# Substitutions in a nanobody directed at a CoA-binding domain-containing protein

The surface of the CoA-binding domain-containing protein considered here consists of two helical stretches and the loops that follow them. It is rich in glutamate, with asparagines and a few hydrophobic side chains among the acidic groups.

Target sequence: MQNPTQDTMRELLENAKSIAVVGLSDKEDRTSFQIAKAMQQEGYKIIPVNPTVDEVLGEKSYNTLAEVEESIDIINVFRRPEHLVEVAEDALNTNCKVFWAQQGIVNEEADELLKENEFTVIMDSCIKVVHAVTVGK

Starting nanobody (VHH) sequence: EVQLVESGGGLVQPGGSLRLSCAASGFKFRYRWMSWVRQAPGKGLEWIGRILYRGKTDYNPSLQSLVTISRDNSKNTLYLQMNSLRAEDTATYYCARNKNGRPGAFDYWGQGTTVTVSS

In silico complex, binder last:
Amino acid sequence: MQNPTQDTMRELLENAKSIAVVGLSDKEDRTSFQIAKAMQQEGYKIIPVNPTVDEVLGEKSYNTLAEVEESIDIINVFRRPEHLVEVAEDALNTNCKVFWAQQGIVNEEADELLKENEFTVIMDSCIKVVHAVTVGK
Amino acid sequence: EVQLVESGGGLVQPGGSLRLSCAASGFKFRYRWMSWVRQAPGKGLEWIGRILYRGKTDYNPSLQSLVTISRDNSKNTLYLQMNSLRAEDTATYYCARNKNGRPGAFDYWGQGTTVTVSS
Repeated sequence: MQNPTQDTMRELLENAKSIAVVGLSDKEDRTSFQIAKAMQQEGYKIIPVNPTVDEVLGEKSYNTLAEVEESIDIINVFRRPEHLVEVAEDALNTNCKVFWAQQGIVNEEADELLKENEFTVIMDSCIKVVHAVTVGK
Repeated sequence: EVQLVESGGGLVQPGGSLRLSCAASGFKFRYRWMSWVRQAPGKGLEWIGRILYRGKTDYNPSLQSLVTISRDNSKNTLYLQMNSLRAEDTATYYCARNKNGRPGAFDYWGQGTTVTVSS
């Protein structure tokens, strides 16, 4: 699998307003929380998707992506690679076409599934780092 | 070129069973959600159900006890099994490729196969 160019990722981040964060923990010491908080501080609407929590970062948490009635511009995923195909299939049931798995998370089957269904796919990449080096302050 | 070709329709008596097939070509069939849709004479389209990448099925609740959707990715073929057929099941049956996103969005359709349930 191959990520888009840095220019493409910049355009995605510049045009996005909302990020659904799948696997967002409510524990402040977890990477998912820290990254989502950083993106929230940059002005993005965070939509937590985690059935084990009710609220994160002041936002209602949804049980599944399909329950999200708000517009989703990017789906950002903090789930173990073995769960990524299930998350990818859930993502197909949304109007969002951007799937962004965090640094350390790669699944070639999920990549193929999503790309065949016209998604832009980013894996093994930290959304906060990409934002800092492209959109920046 | 994307093609979807249904087969297996015909005349069947009430209470009978029928299996429809849809041969797919021109795309990576295994990666696409697929649906069956029917249209009774003079009526609108009625969604029957869909089958997802990993084989999970979602059905129209009013038809769930009567139909089974399956797929054979090695043959690029989608199936619809129908049992206990009634006159109201008389329709043209279409196989359709889901466009993804909200339910009811399709980008390619077959020509349909006609099922007539009559004594």

All structures and binding outcomes described here are computational estimates, and none has been measured. Each mutant is compared with the template, the best design so far, from which it is made. Substitutions are always in the nanobody, whose binding loops are CDR1, CDR2 and CDR3, and numbering is sequential along each chain.

## Leu52Arg and Tyr53Phe

The CDR2 mutant Leu52Arg/Tyr53Phe comes out behind the starting design in the prediction. Neither molecule can be placed reliably on the target, so contacts cannot explain the difference. The starting design remains the template.

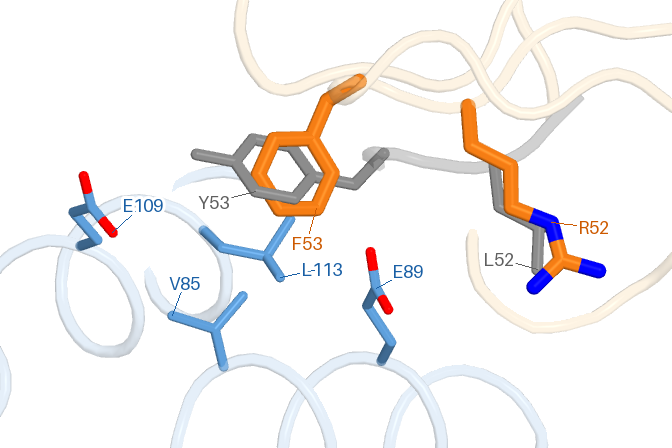
Leu52Arg and Tyr53Phe, with old side chains gray and new ones orange, are shown with target Val85, Glu89, Glu109 and Leu113 in blue. Dashes in these pictures mark polar contacts in a single prediction; a bond that most other predictions lack is treated as absent in the text.

## Tyr31Leu and Trp33Phe

Combining Tyr31Leu and Trp33Phe in CDR1 is superior by the score, and this mutant becomes the template. A defined complex now appears. Leu31 rests against target Glu112, Leu113 and Glu116, and its backbone hydrogen-bonds to target Asn117. Phe33 lies against Glu89 and Leu92 on the target's other helix. Both side chains are smaller and less polar than before, which plausibly suits leucines and the methylene groups of glutamates, although this mutant cannot separate their contributions.

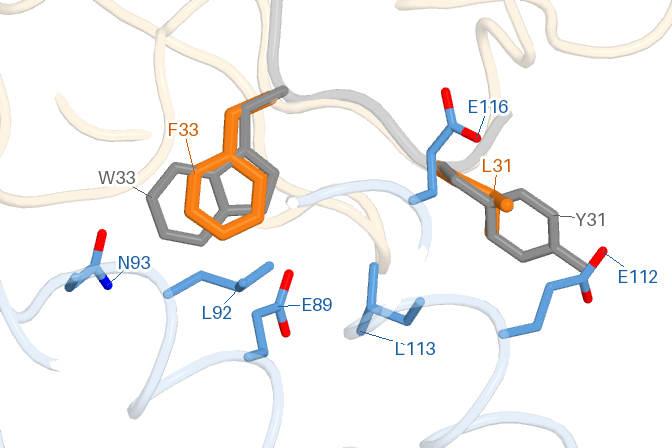
Tyr31Leu and Trp33Phe are shown with target Glu89, Leu92, Asn93, Glu112, Leu113 and Glu116.

## Phe27Arg

Phe27Arg, in CDR1, is predicted to be severely damaging. Phe27 has no persistent contact with the target, yet the mutant loses its defined binding mode. An aromatic residue here often supports CDR1 from within, so the effect may be indirect.

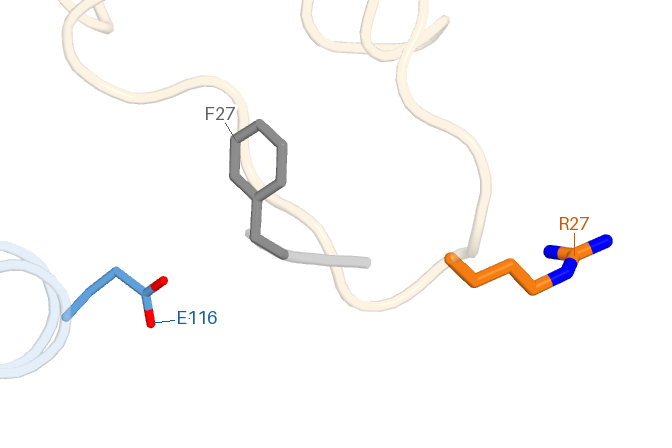
Phe27Arg, superimposed on the template's pose, is shown with target Glu116.

## Arg30Leu and Arg32Ser

With Arg30Leu and Arg32Ser in CDR1, the design falls far behind in the prediction. In the template, Arg30 forms a salt bridge with target Glu112, while Arg32 lies along target Glu116 and hydrogen-bonds to its backbone and to target Asn117. The mutant has no reliable placement. Removing positive charge beside an acidic helix is a likely cause, though either substitution could dominate.

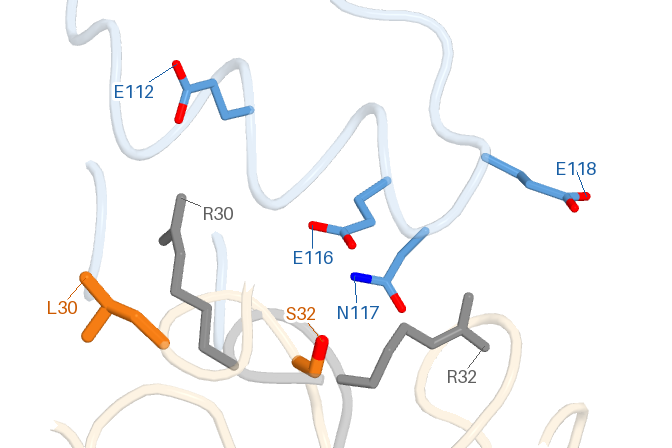
Arg30Leu and Arg32Ser appear with target Glu112, Glu116, Asn117 and Glu118.

## Tyr53Trp and Gly101His

The pair Tyr53Trp and Gly101His is markedly inferior by the score, and its orientation is unresolved. Tyr53 in CDR2 spans the target helices, touching Val85, Glu89, Glu109 and Leu113, with hydrogen bonds from its hydroxyl to Glu109 and its backbone to Glu89. Gly101 in CDR3 makes a backbone-to-backbone hydrogen bond with target Leu92. Added bulk could disturb either arrangement.

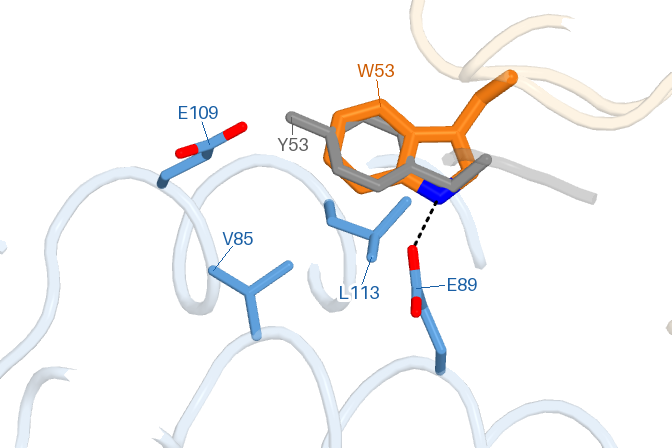
Tyr53Trp appears with target Val85, Glu89, Glu109 and Leu113.

## Leu31Trp and Gly101Ile

Leu31Trp together with Gly101Ile comes out far behind in the prediction, and no convincing complex forms. Tryptophan may be too large for the place Leu31 occupies beside target Leu113, and the branched isoleucine may hinder the backbone's approach to target Leu92.

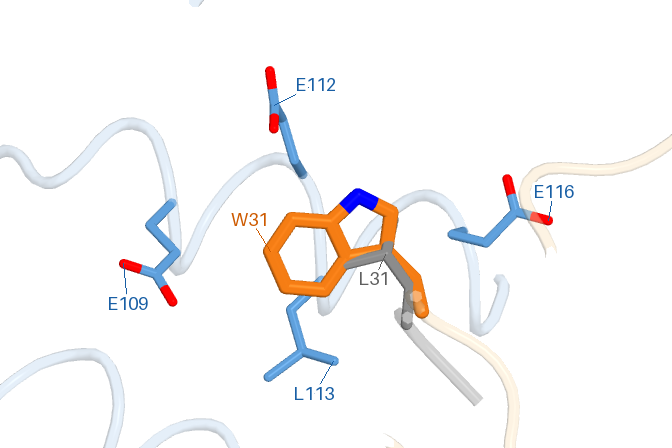
Leu31Trp is drawn with target Glu109, Glu112, Leu113 and Glu116.

## Leu31Met and Arg54Phe

The prediction finds Leu31Met with Arg54Phe strongly damaging. Leu31's packing and the hydrogen bond from the Arg54 backbone in CDR2 to target Glu89 give way to an uncertain arrangement. Flexible methionine may fit less snugly than leucine, but the new ring at position 54 could equally be responsible.

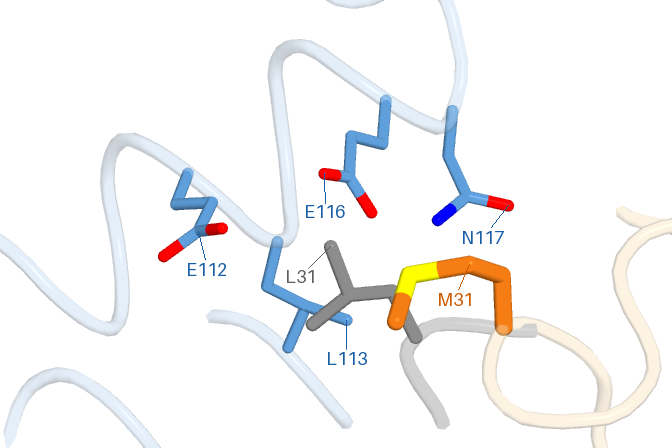
Leu31Met is drawn with target Glu112, Leu113, Glu116 and Asn117.

## Leu31Ala and Arg102Gly

The Leu31Ala/Arg102Gly mutant is greatly inferior by the score and lacks a settled position. Alanine probably cannot reach across target Glu112, Leu113 and Glu116 as leucine does. Arg102 in CDR3 only grazes target Glu69, Asn93 and Asn95, although glycine also removes a charge and may loosen the loop.

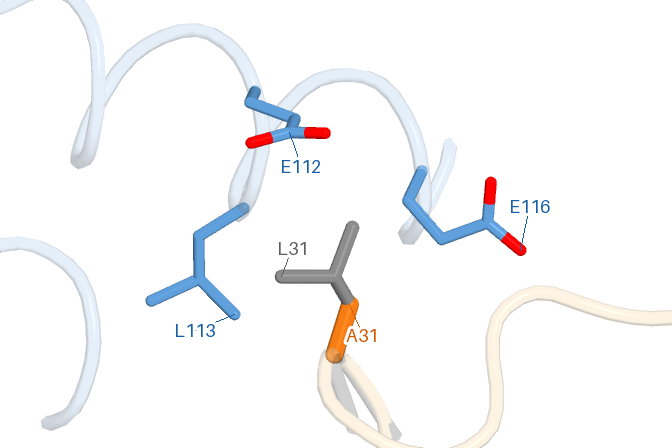
Leu31Ala, overlaid on the template's pose, is shown with target Glu112, Leu113 and Glu116.

## Leu31Met and Arg102Val

Pairing Leu31Met with Arg102Val puts the design far behind in the prediction, without a dependable interface. Because Leu31 packs closely and Arg102 is peripheral, methionine is the likelier cause, but it is not tested alone.

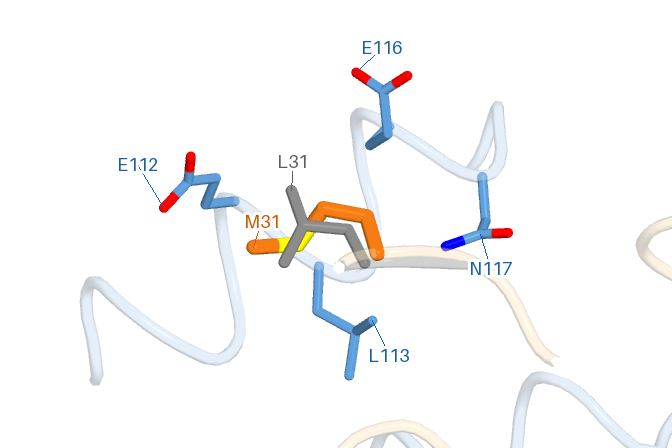
Leu31Met appears alongside target Glu112, Leu113, Glu116 and Asn117.

## Arg32Gln and Pro103Ser

Arg32Gln and Pro103Ser together are predicted to be highly damaging, leaving the binding mode undefined. Glutamine can still donate hydrogen bonds, but lacks the charge and reach that Arg32 brings to target Glu116 and Asn117. Pro103 makes no lasting target contact, though it may stiffen CDR3.

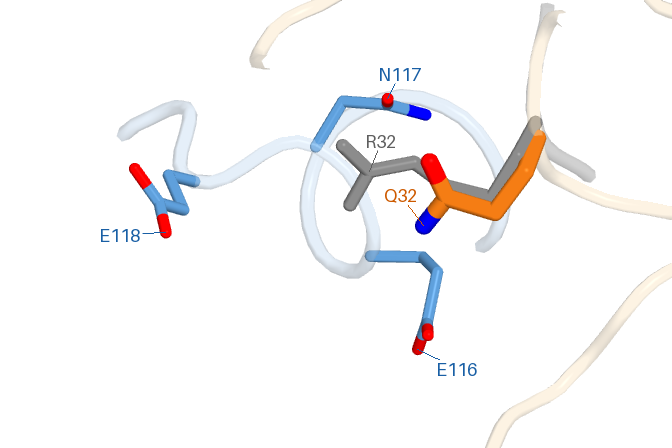
Arg32Gln is shown with target Glu116, Asn117 and Glu118.

## Arg32Lys and Leu52Val

Arg32Lys with Leu52Val comes out ahead in the prediction, and both join Leu31 and Phe33 in the template. Lys32 keeps the positive charge and the hydrogen bond to the backbone of target Glu116, but gives up arginine's packing there and its bond to target Asn117. Val52 touches target Glu89, as leucine does. Since neither residue gains a partner, the contacts do not explain the improvement.

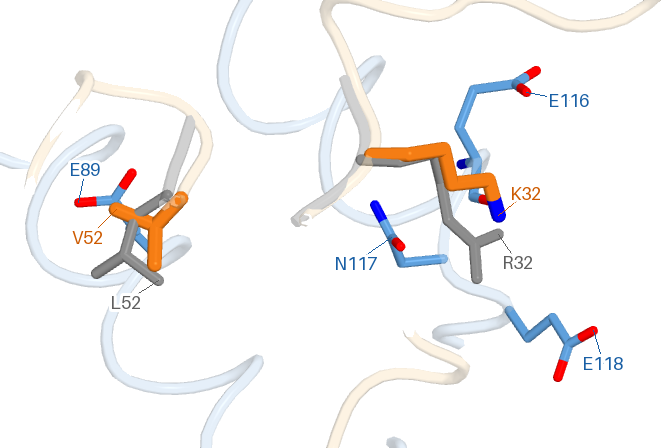
Arg32Lys and Leu52Val are shown with target Glu89, Glu116, Asn117 and Glu118.

## Tyr53His and Arg102Ser

By the score, Tyr53His with Arg102Ser is far inferior to the new template. His53 hydrogen-bonds to target Glu89 and contacts it and Leu113, but loses tyrosine's contacts with target Val85 and Glu109. Nearby, Val52 leaves target Glu89, and Arg54 exchanges its backbone hydrogen bond to that glutamate for a salt bridge. Ser102 brushes target Leu92, whereas Arg102 has no consistent partner. The smaller ring seems unable to bridge the helices as fully as tyrosine.

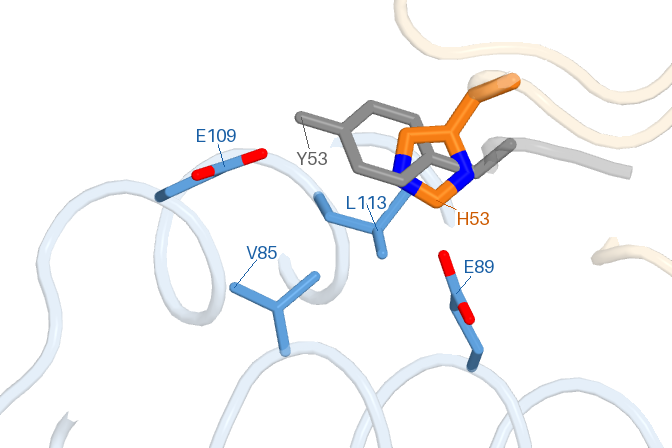
Tyr53His is drawn with target Val85, Glu89, Glu109 and Leu113.

## Tyr53Phe

On its own, Tyr53Phe is predicted to be severely damaging. Only the hydroxyl is removed, yet the nanobody can no longer be positioned with confidence. This suggests that the hydrogen bond to target Glu109 anchors the ring, and that aromatic packing alone is insufficient.

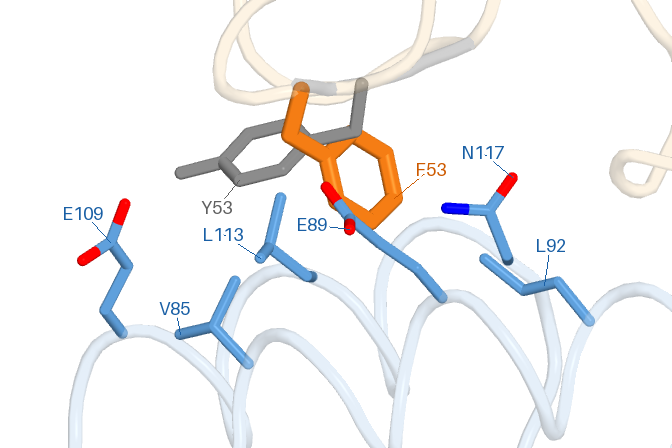
Tyr53Phe appears with target Val85, Glu89, Leu92, Glu109, Leu113 and Asn117.

## Phe33Trp

The reversion Phe33Trp comes out behind in the prediction, so Phe33 stays. Tryptophan retains contact with target Glu89 and Leu92 and adds Asn93, while nanobody Arg102 now meets target Asn95. However, Asn100 in CDR3 loses its hydrogen bond to the backbone of target Asn117. The larger ring may shift CDR3, at a cost that the extra packing does not repay.

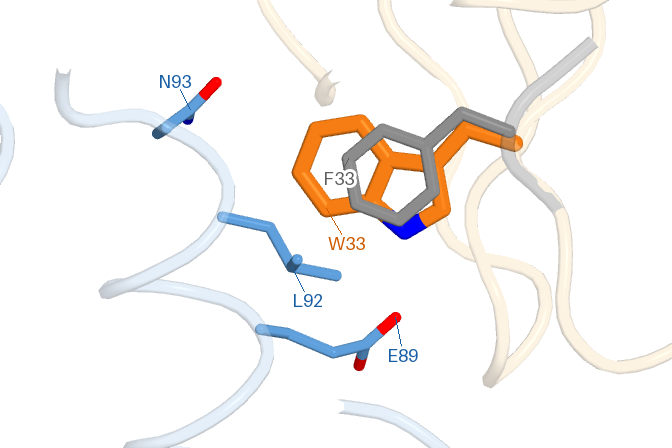
Phe33Trp is shown with target Glu89, Leu92 and Asn93.

## Arg54Leu

Arg54Leu, in CDR2, is predicted to be highly advantageous and enters the template. Leu54 preserves the packing against target Val85 and Glu89 and the backbone hydrogen bond to Glu89, and also reaches target Glu86. Despite its acidic surroundings, Arg54 forms no salt bridge in the preceding template. The position therefore appears to reward a compact aliphatic group that covers valine and the nonpolar parts of the glutamates.

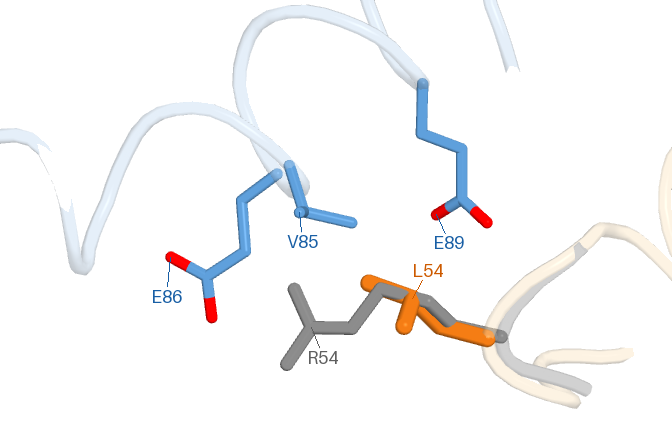
Arg54Leu is shown with target Val85, Glu86 and Glu89.

## Leu31Met and Tyr53Arg

The Leu31Met/Tyr53Arg mutant is far inferior by the score, with no credible placement. It alters both residues that lie against target Leu113. Arginine could in principle pair with target Glu109, but probably cannot reproduce tyrosine's rigid ring and hydroxyl, and methionine may add to the loss.

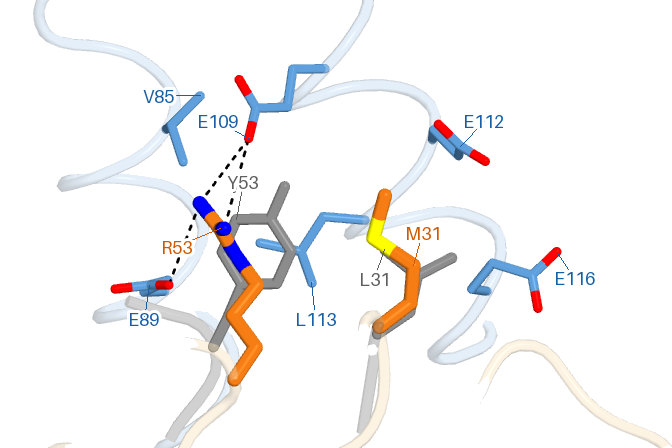
Leu31Met and Tyr53Arg appear with target Val85, Glu89, Glu109, Glu112, Leu113 and Glu116.

## Tyr31Leu, Arg32Lys, Trp33Phe, Leu52Val and Arg54Leu combined

The best design carries these five substitutions. It comes out far ahead of the starting nanobody in the prediction, and its interface is modelled with confidence.

Final sequence: EVQLVESGGGLVQPGGSLRLSCAASGFKFRLKFMSWVRQAPGKGLEWIGRIVYLGKTDYNPSLQSLVTISRDNSKNTLYLQMNSLRAEDTATYYCARNKNGRPGAFDYWGQGTTVTVSS

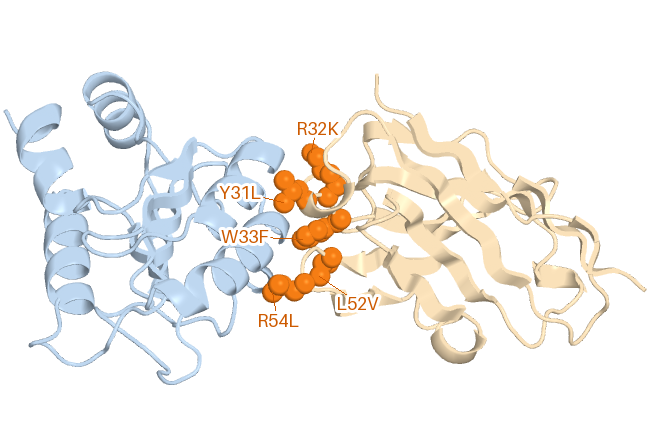
The final complex is shown with the target pale blue, the nanobody pale orange and the side chains that differ from the start as orange spheres.

On this acidic surface, the predictions favor moderately sized hydrophobic residues supported by specific polar bonds. Leu31 covers target Glu112, Leu113 and Glu116, while Phe33, Val52 and Leu54 gather around target Glu89. Tyr53 links the helices and appears to need its hydroxyl for target Glu109.

Positive side chains seem suited to CDR1, where Arg30 pairs with target Glu112, and Lys28 and Lys32 meet target Glu116. Hydrogen bonds from Arg50 to target Asn93, and from Asn100 and Gly101 to the target backbone at Asn117 and Leu92 respectively, complete the interface.

Single substitutions argue against arginine at nanobody positions 27 and 54, tryptophan at 33 and phenylalanine at 53. Paired substitutions caution, less conclusively, against replacing Leu31, enlarging Gly101 or neutralizing positions 30 and 32. Overall, the predictions favor matching each side chain to its immediate neighbors over adding positive charge or bulk.